Shaping a minibinder for a cupin domain protein from Methylobacterium

How does a small protein grip a site made mostly of loops, where greasy side chains sit among polar ones and exposed backbone? Covering nonpolar surface is generally favorable, but each polar group taken out of water needs a new partner. Here an 83-residue minibinder meets that problem on an (S)-ureidoglycine aminohydrolase cupin domain-containing protein from Methylobacterium.

Target sequence: MALIKQLITSAGPVLAYMGVVPVLRMVPFLRREPPALLDGPLQQTVDFPAAQPPADTYLPAFSTILSGNPAQTATYLYRSADGQFAAGIWTCRIGKFRIDFDRDEFIQILEGVVIVTDAEGGSRTYRAGDAFVTPKGFSGTWDVIEPIKKHFTWYGAAEEGVCSAF

Starting binder: MDEELFRRVVEIGGADRMSLDDVVVYLRLRRELRGRSPEEQAEILREILARSGAPNKTAREFLDMLDALERDFPEQYAEVDAA

Folding the sequences together gives this model.
């Protein structure tokens, strides 16, 4: 940023015709203030620990369970201030259930095996080391064949009254 | 059957997930059913399913789920007698 401002200042009147200042105000990126550099304490990285911290266990609604008892845990390690981004650890025991995703979610499988089937019947099997995205609006089934541990991150606002898997 | 228990079970069936406390409530239901005939058990379970809006589930599937919860959640099963 400082280097760019220096170049603009050095270019003088030529950049004035291109309306650098007015164009900057009209371009969404240039109209956005950078995050406040000194609003408070500097932000720090957030670790994903090797062992999941203690977490409450829950099950999906019985109406969505197709087989087994897919008991789950979720640990949220980070949530953005506006609540639209989160990251954490999720586990699931053996079982099959219907699931809807109301946010875009990136998933990295660390342990286990899951068969993910979409609403059109297309299936993919994911296992340790695999990664995928469930786009917002994904509807289908997860068939957990071996107990899952995943790292996840999602982005977006959930629709009111719609429960996501996480 | 206890009206409070029945109302709690129907409420859980309408929720988007079940906590471990909800599992204890389901296990109390399982205990209540043991004293009844298979036909009475099925009638109670069908009524719960209808009120919870789970038309895709049968009384057999519900009973099988309750039996699996008893097997898979021994700590919660132990809490049934404490409540």
């Amino acid at each position: 940023m400082a280097l760019i401002k220096q170049l603009i200042t050095s270019a003088g009147p030529v950049l004035a015709y291109m309306g650098v200042v007015p164009v900057l105000r009209m371009v969404p990126f240039l109209r956005r203030e950078p995050p406040a550099l000194l609003d408070g304490p500097l932000q720090q990285t957030v670790d994903f620990p090797a062992a999941q911290p203690p977490a409450d266990t829950y099950l999906p609604a019985f109406s969505t369970i197709l087989s087994g008892n897919p008991a789950q845990t979720a640990t949220y390690l980070y949530r953005s201030a506006d609540g639209q981004f989160a990251a954490g650890i999720w586990t699931c025991r053996i079982g099959k259930f219907r699931i809807d995703f109301d946010r875009d979610e990136f998933i990295q499988i660390l342990e286990g095996v899951v068969i993910v089937t979409d609403a059109e019947g297309g299936s993919r099997t994911y296992r340790a080391g695999d990664a995928f995205v469930t786009p917002k609006g994904f509807s289908g089934t997860w068939d957990v064949i071996e107990p899952i541990k995943k790292h996840f991150t999602w982005y977006g606002a959930a629709e009111e009254g719609v429960c996501s898997a996480f | 059957m206890d009206e409070e228990l029945f109302r709690r079970v129907v409420e859980i069936g309408g929720a988007d997930r079940m906590s471990l406390d909800d599992v204890v409530v389901y296990l109390r239901l399982r205990r209540e059913l043991r004293g009844r005939s298979p036909e009475e058990q099925a009638e109670i379970l069908r009524e719960i399913l209808a009120r919870s809006g789970a038309p895709n589930k049968t009384a057999r599937e519900f009973l099988d789920m309750l039996d699996a919860l008893e097997r898979d959640f021994p700590e919660q099963y132990a809490e049934v007698d404490a409540a």

Every structure and outcome here comes from prediction rather than measurement. Each round makes one substitution in the parent, meaning the best binder so far.

Does M18I make a better or a worse binder? M18, in a binder loop, forms a backbone-to-backbone hydrogen bond with target L59 and rests against target L59 and F62. The prediction is a far worse binder, with no reliable placement on the target. Isoleucine branches close to the backbone and may fit this parent less easily than flexible methionine. The starting design remains the parent.

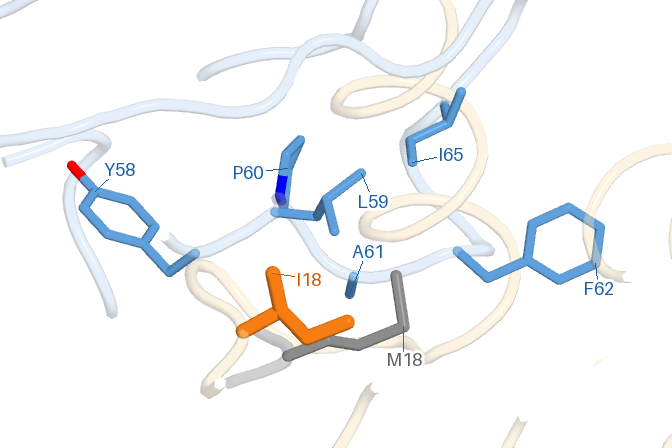
M18I is overlaid on the parent's pose near target L59, A61 and F62, with the old side chain gray, the new one orange and target residues blue. Each close-up shows one of several predicted models, with close polar atoms joined by dashes; the discussion ignores those that don't recur across predictions.

Does the F62L variant outperform the parent? The binder's F62, in helix 4, lies against the target's F62, which happens to share its number. No, it is predicted to underperform badly, and no convincing complex emerges. Leucine is still hydrophobic, so the size or flat face of the ring probably matters.

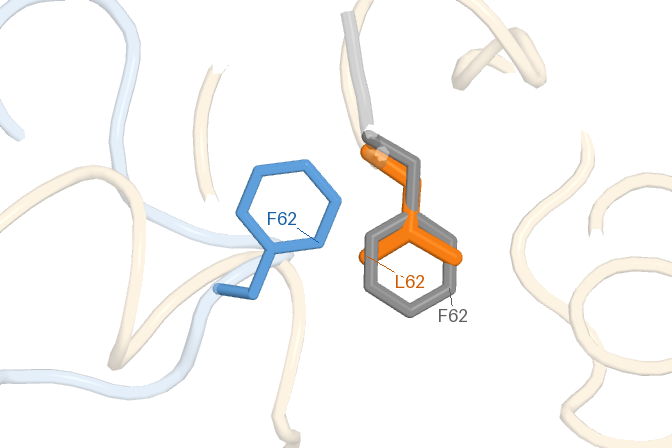
Binder F62L is overlaid on the parent's pose beside target F62.

True or false: would D72N boost affinity? D72, in binder helix 4, hydrogen bonds to target N69. False; predicted affinity falls sharply, and the binder's position becomes uncertain. Asparagine keeps the shape of aspartate but loses the charge and trades an acceptor oxygen for a donor group, which may make it a poorer partner for the target's amide.

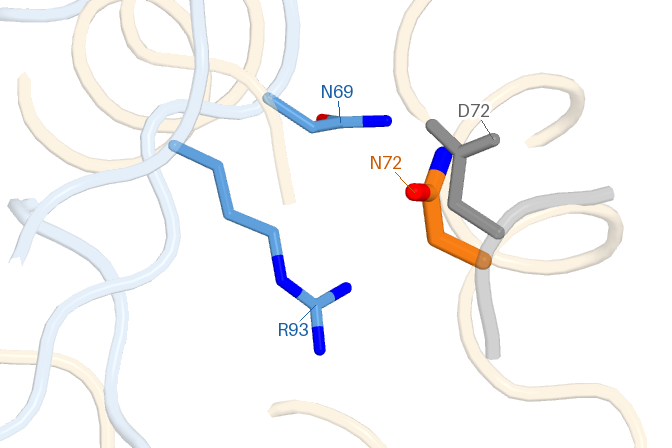
D72N is overlaid on the parent's pose near target N69 and R93.

Does A68Q damage the interface? A68, also in binder helix 4, hydrogen bonds through its backbone to target N69. No, predicted binding holds at about the same level. Glutamine only grazes N69, so its longer polar side chain seems to add little. The substitution is not carried forward.

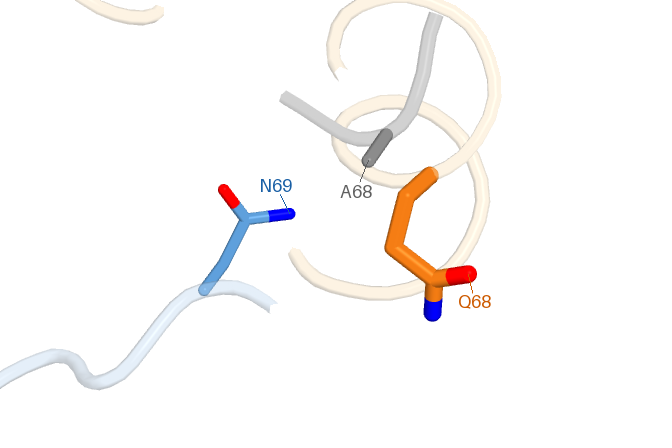
A68Q is shown beside target N69.

Should A54M be considered a gain-of-binding variant? A54 sits in a binder loop, just brushing target S63. Yes, it is predicted to gain binding, and it becomes the parent. Methionine settles against target F62 and S63, while binder K57 gains a hydrogen bond to the backbone of target F62. The longer nonpolar side chain probably covers surface that alanine cannot reach.

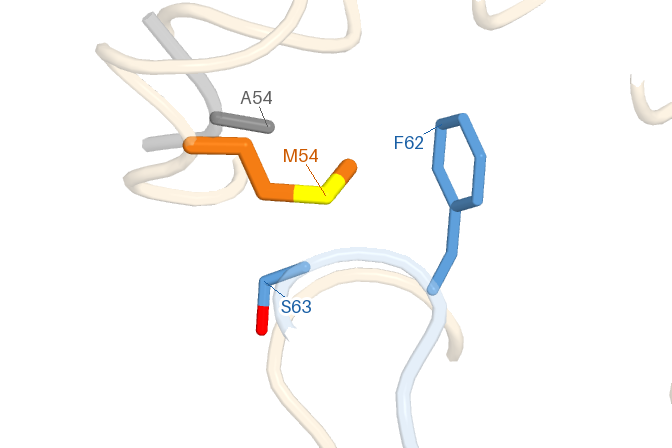
A54M is shown with target F62 and S63.

Is the binder better or worse with M65F? M65, in binder helix 4, presses against target F62. It is predicted to be far worse, with no dependable bound arrangement. A rigid ring may crowd a space that methionine can bend to fill, so more hydrophobic bulk is not automatically helpful.

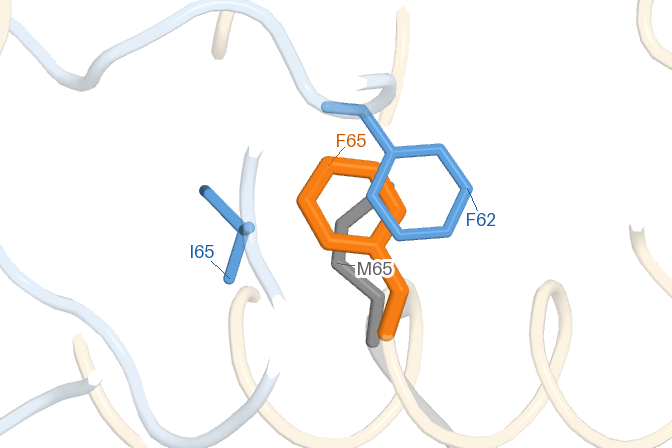
M65F is overlaid on the parent's pose near target F62 and I65.

Does the A15L variant outperform the parent? A15, in a binder loop, makes only glancing contact with target A61. No, its computed binding is far poorer. The binder shifts, with leucine meeting target P28 and binder D22 forming a salt bridge to target R31. Meanwhile binder L20 leaves target T57, binder F73 leaves target L59, and binder K57 loses its bond to the backbone of target F62. The new contacts apparently fail to repay those losses.

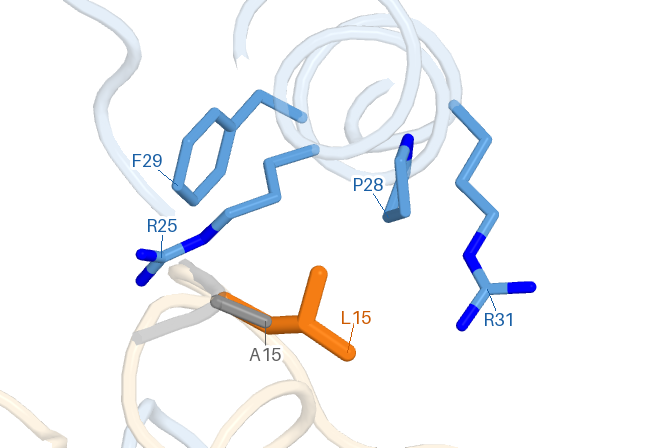
A15L is shown near target R25, P28, F29 and R31, with the parent overlaid on the new pose.

True or false: would D16P raise affinity? The backbone of binder loop residue D16 hydrogen bonds to that of target A61. False; predicted affinity stays about level, and the parent is unchanged. Proline preserves the bond, which suggests that this position works mainly through its backbone. Since proline has no amide hydrogen to donate, its carbonyl is presumably the group involved.

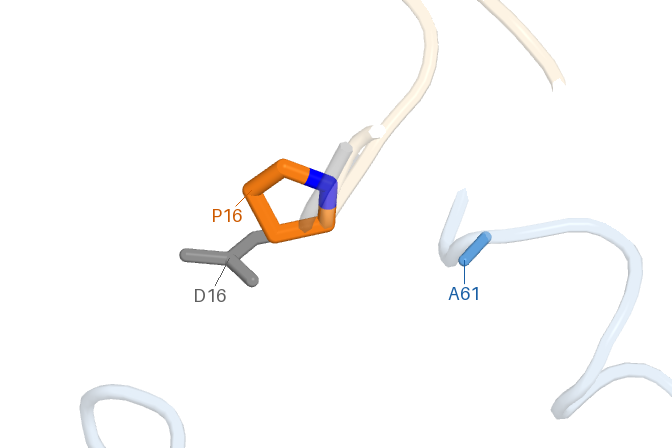
D16P is shown beside target A61.

Would N56E harm the interface? In this parent, binder loop residue N56 lightly touches target S63 and R98. Yes, binding is expected to suffer greatly, and no trustworthy pose is found. Such faint contacts do not explain the loss, though asparagine may support a loop shape that glutamate cannot.

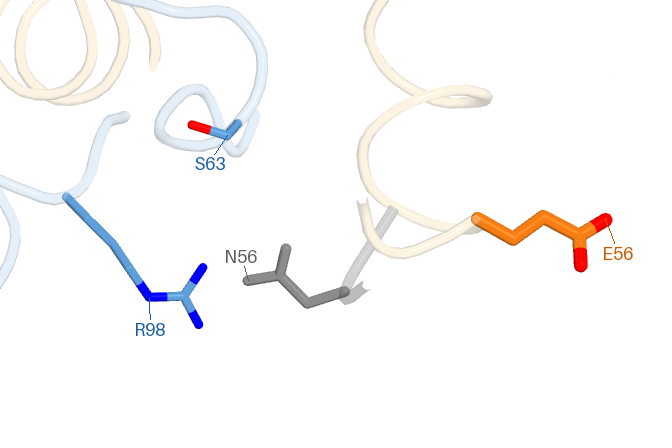
N56E is overlaid on the parent's pose near target S63 and R98.

Does K57M count as a gain of binding? From its binder loop, K57 hydrogen bonds to the backbone of target F62 and I65 and lies along target F62 and S63. No, it loses heavily in predicted binding. Methionine only skims S63, and the binder moves, bringing its Y26 onto target F62 and its F73 onto target N69. Methionine resembles the carbon stem of lysine but lacks the charged, hydrogen-bonding tip that probably anchors this loop.

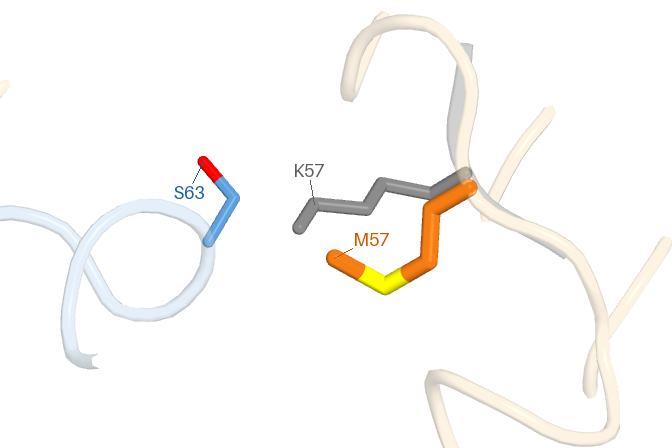
K57M is shown beside target S63, with the parent overlaid on the new pose.

Will F73R give a better or a worse binder? F73, in the binder loop after helix 4, leans on target L59. A far worse one is predicted, and its placement is unreliable. Arginine's charged end is probably a poor replacement for a nonpolar ring next to leucine.

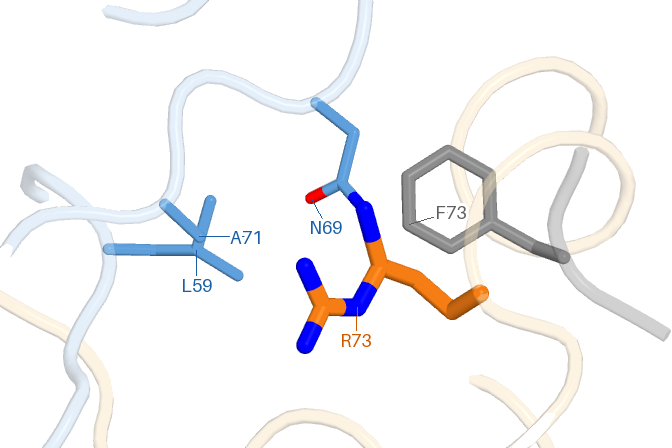
F73R is shown with target L59, N69 and A71.

Does M18I outperform the parent that now carries A54M? Binder M18 still pairs its backbone with target L59 and contacts target L59 and F62. Yes, it is predicted to outperform, and it becomes the new parent. Isoleucine keeps those interactions, while binder Y26 gains contact with target F62 and binder F73 with target N69. Binder M54 lets go of target S63, and binder K57 loses both its packing and its hydrogen bond with target F62.

Only A54M separates this round from the first, so the effect of isoleucine depends on its background. Perhaps M54 steadies the interface enough to accommodate a stiffer side chain, although the contacts do not settle the mechanism.

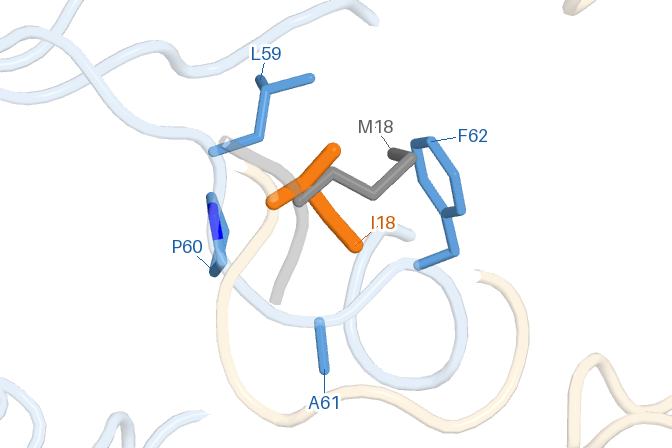
M18I is shown near target L59, P60, A61 and F62, with the earlier binder overlaid on the new pose.

True or false: would Y26I strengthen binding? Y26, in binder helix 2, now sits against target F62. False; modelled affinity drops steeply, leaving no well-defined complex. The shorter isoleucine may be unable to reach the target's ring or to replace tyrosine's packing within the binder.

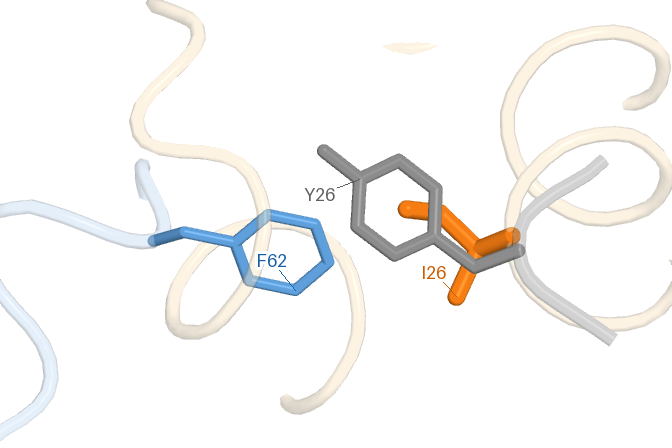
Y26I is overlaid on the parent's pose beside target F62.

Is I12H damaging to the interface? I12, in binder helix 1, only just reaches target F62. Yes, predicted binding suffers severely. Histidine finds no lasting target contact, and the pose changes. Binder M54 and K57 gain contact with target S63 and the two F62 rings meet, but binder Y26 leaves target F62 and binder F73 leaves target N69. Isoleucine may matter mostly as a nonpolar support for neighboring binder residues.

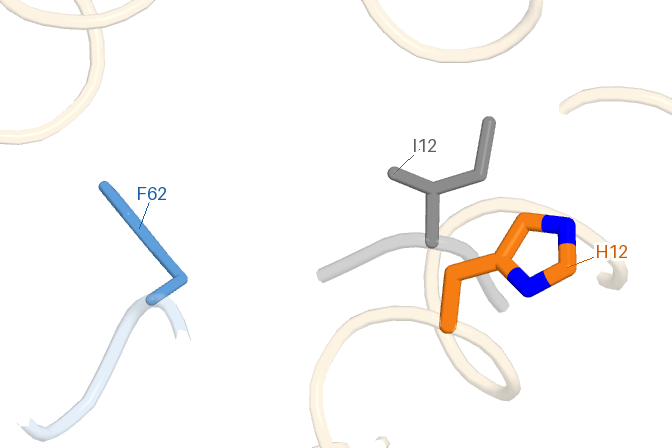
I12H is shown with target F62.

Should A68M be called a gain-of-binding variant? In this parent, A68 of binder helix 4 has only slight contact with target N69. Yes, it gains predicted binding and is carried forward. Methionine lies against N69, binder M54 regains target S63, and binder K57 packs against target F62 and S63. Binder Y26 loses contact with target F62, as does binder F73 with target A71. Given glutamine's neutral result, nonpolar character may count for more than length here, though the two are tested in different parents.

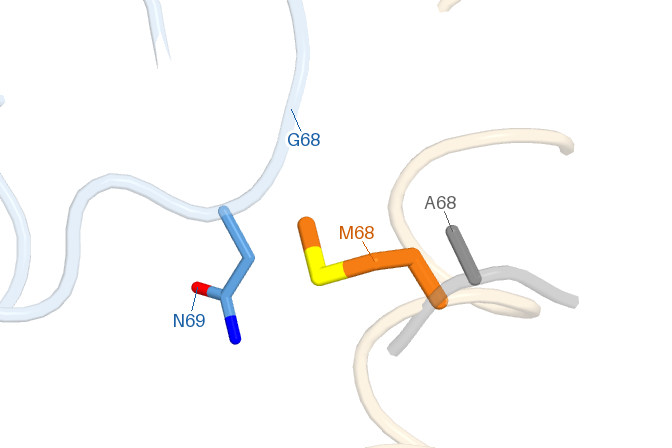
A68M is shown with target G68 and N69.

Does F73D turn this into a better or a worse binder? The binder's loop residue F73 still rests on target L59. The prediction is far worse, with no credible bound pose, so the parent stands. Both a positive and a negative replacement fare badly here, which points to loss of the hydrophobic ring more than to the sign of the charge.

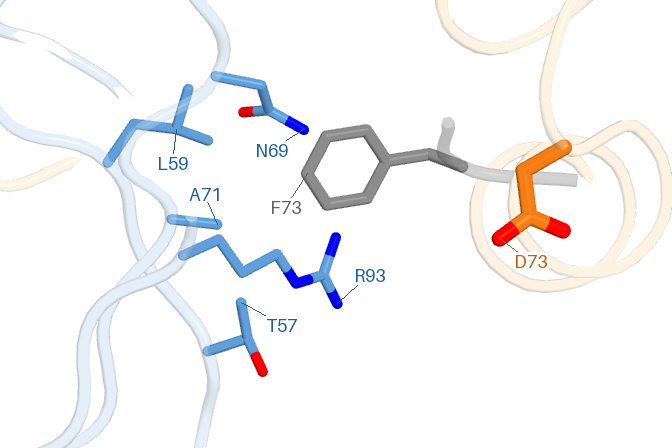
F73D is overlaid on the parent's pose near target T57, L59, N69, A71 and R93.

Which design comes out best? It is M18I+A54M+A68M, predicted to bind far better than the start, with a confidently modelled interface.

Final binder: MDEELFRRVVEIGGADRISLDDVVVYLRLRRELRGRSPEEQAEILREILARSGMPNKTAREFLDMLDMLERDFPEQYAEVDAA

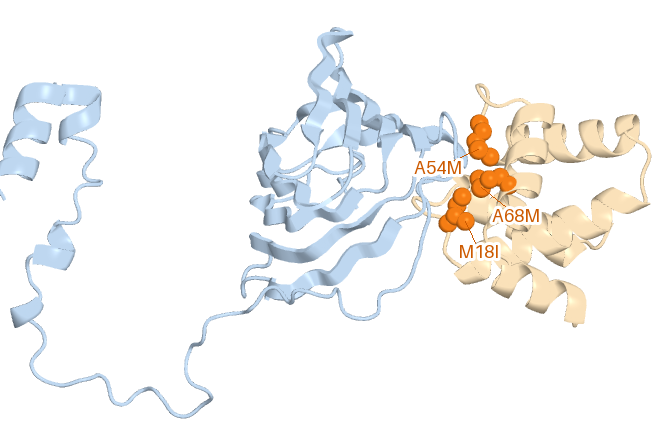
The whole final complex is shown with the target pale blue, the binder pale orange and the side chains that differ from the start as orange spheres.

What does this target want from a binder? The predictions favor a fitted hydrophobic surround for target F62, supplied by binder I18, M54, F62 and M65. Shape matters within it: a ring is preferred at 62 and flexible methionine at 54 and 65, while isoleucine at 18 helps only with M54 present. Nearby, binder I18 and the ring of F73 cover target L59, and binder R17 and L20 meet target Y58 and T57, respectively.

The predictions also favor specific polar partners. Binder positions 16 and 18 pair with the backbone of target A61 and L59, with proline tolerated at 16. Lysine at binder position 57 bonds to the backbone of target F62 and I65. Target N69 is best served by aspartate at binder position 72 and methionine at 68.

They disfavor charge at binder position 73, loss of the charged groups at 57 and 72, leucine at 15 or 62, and phenylalanine at 65. They also favor keeping binder I12, Y26 and N56, a reminder that a residue with faint or intermittent target contact is not necessarily free to change.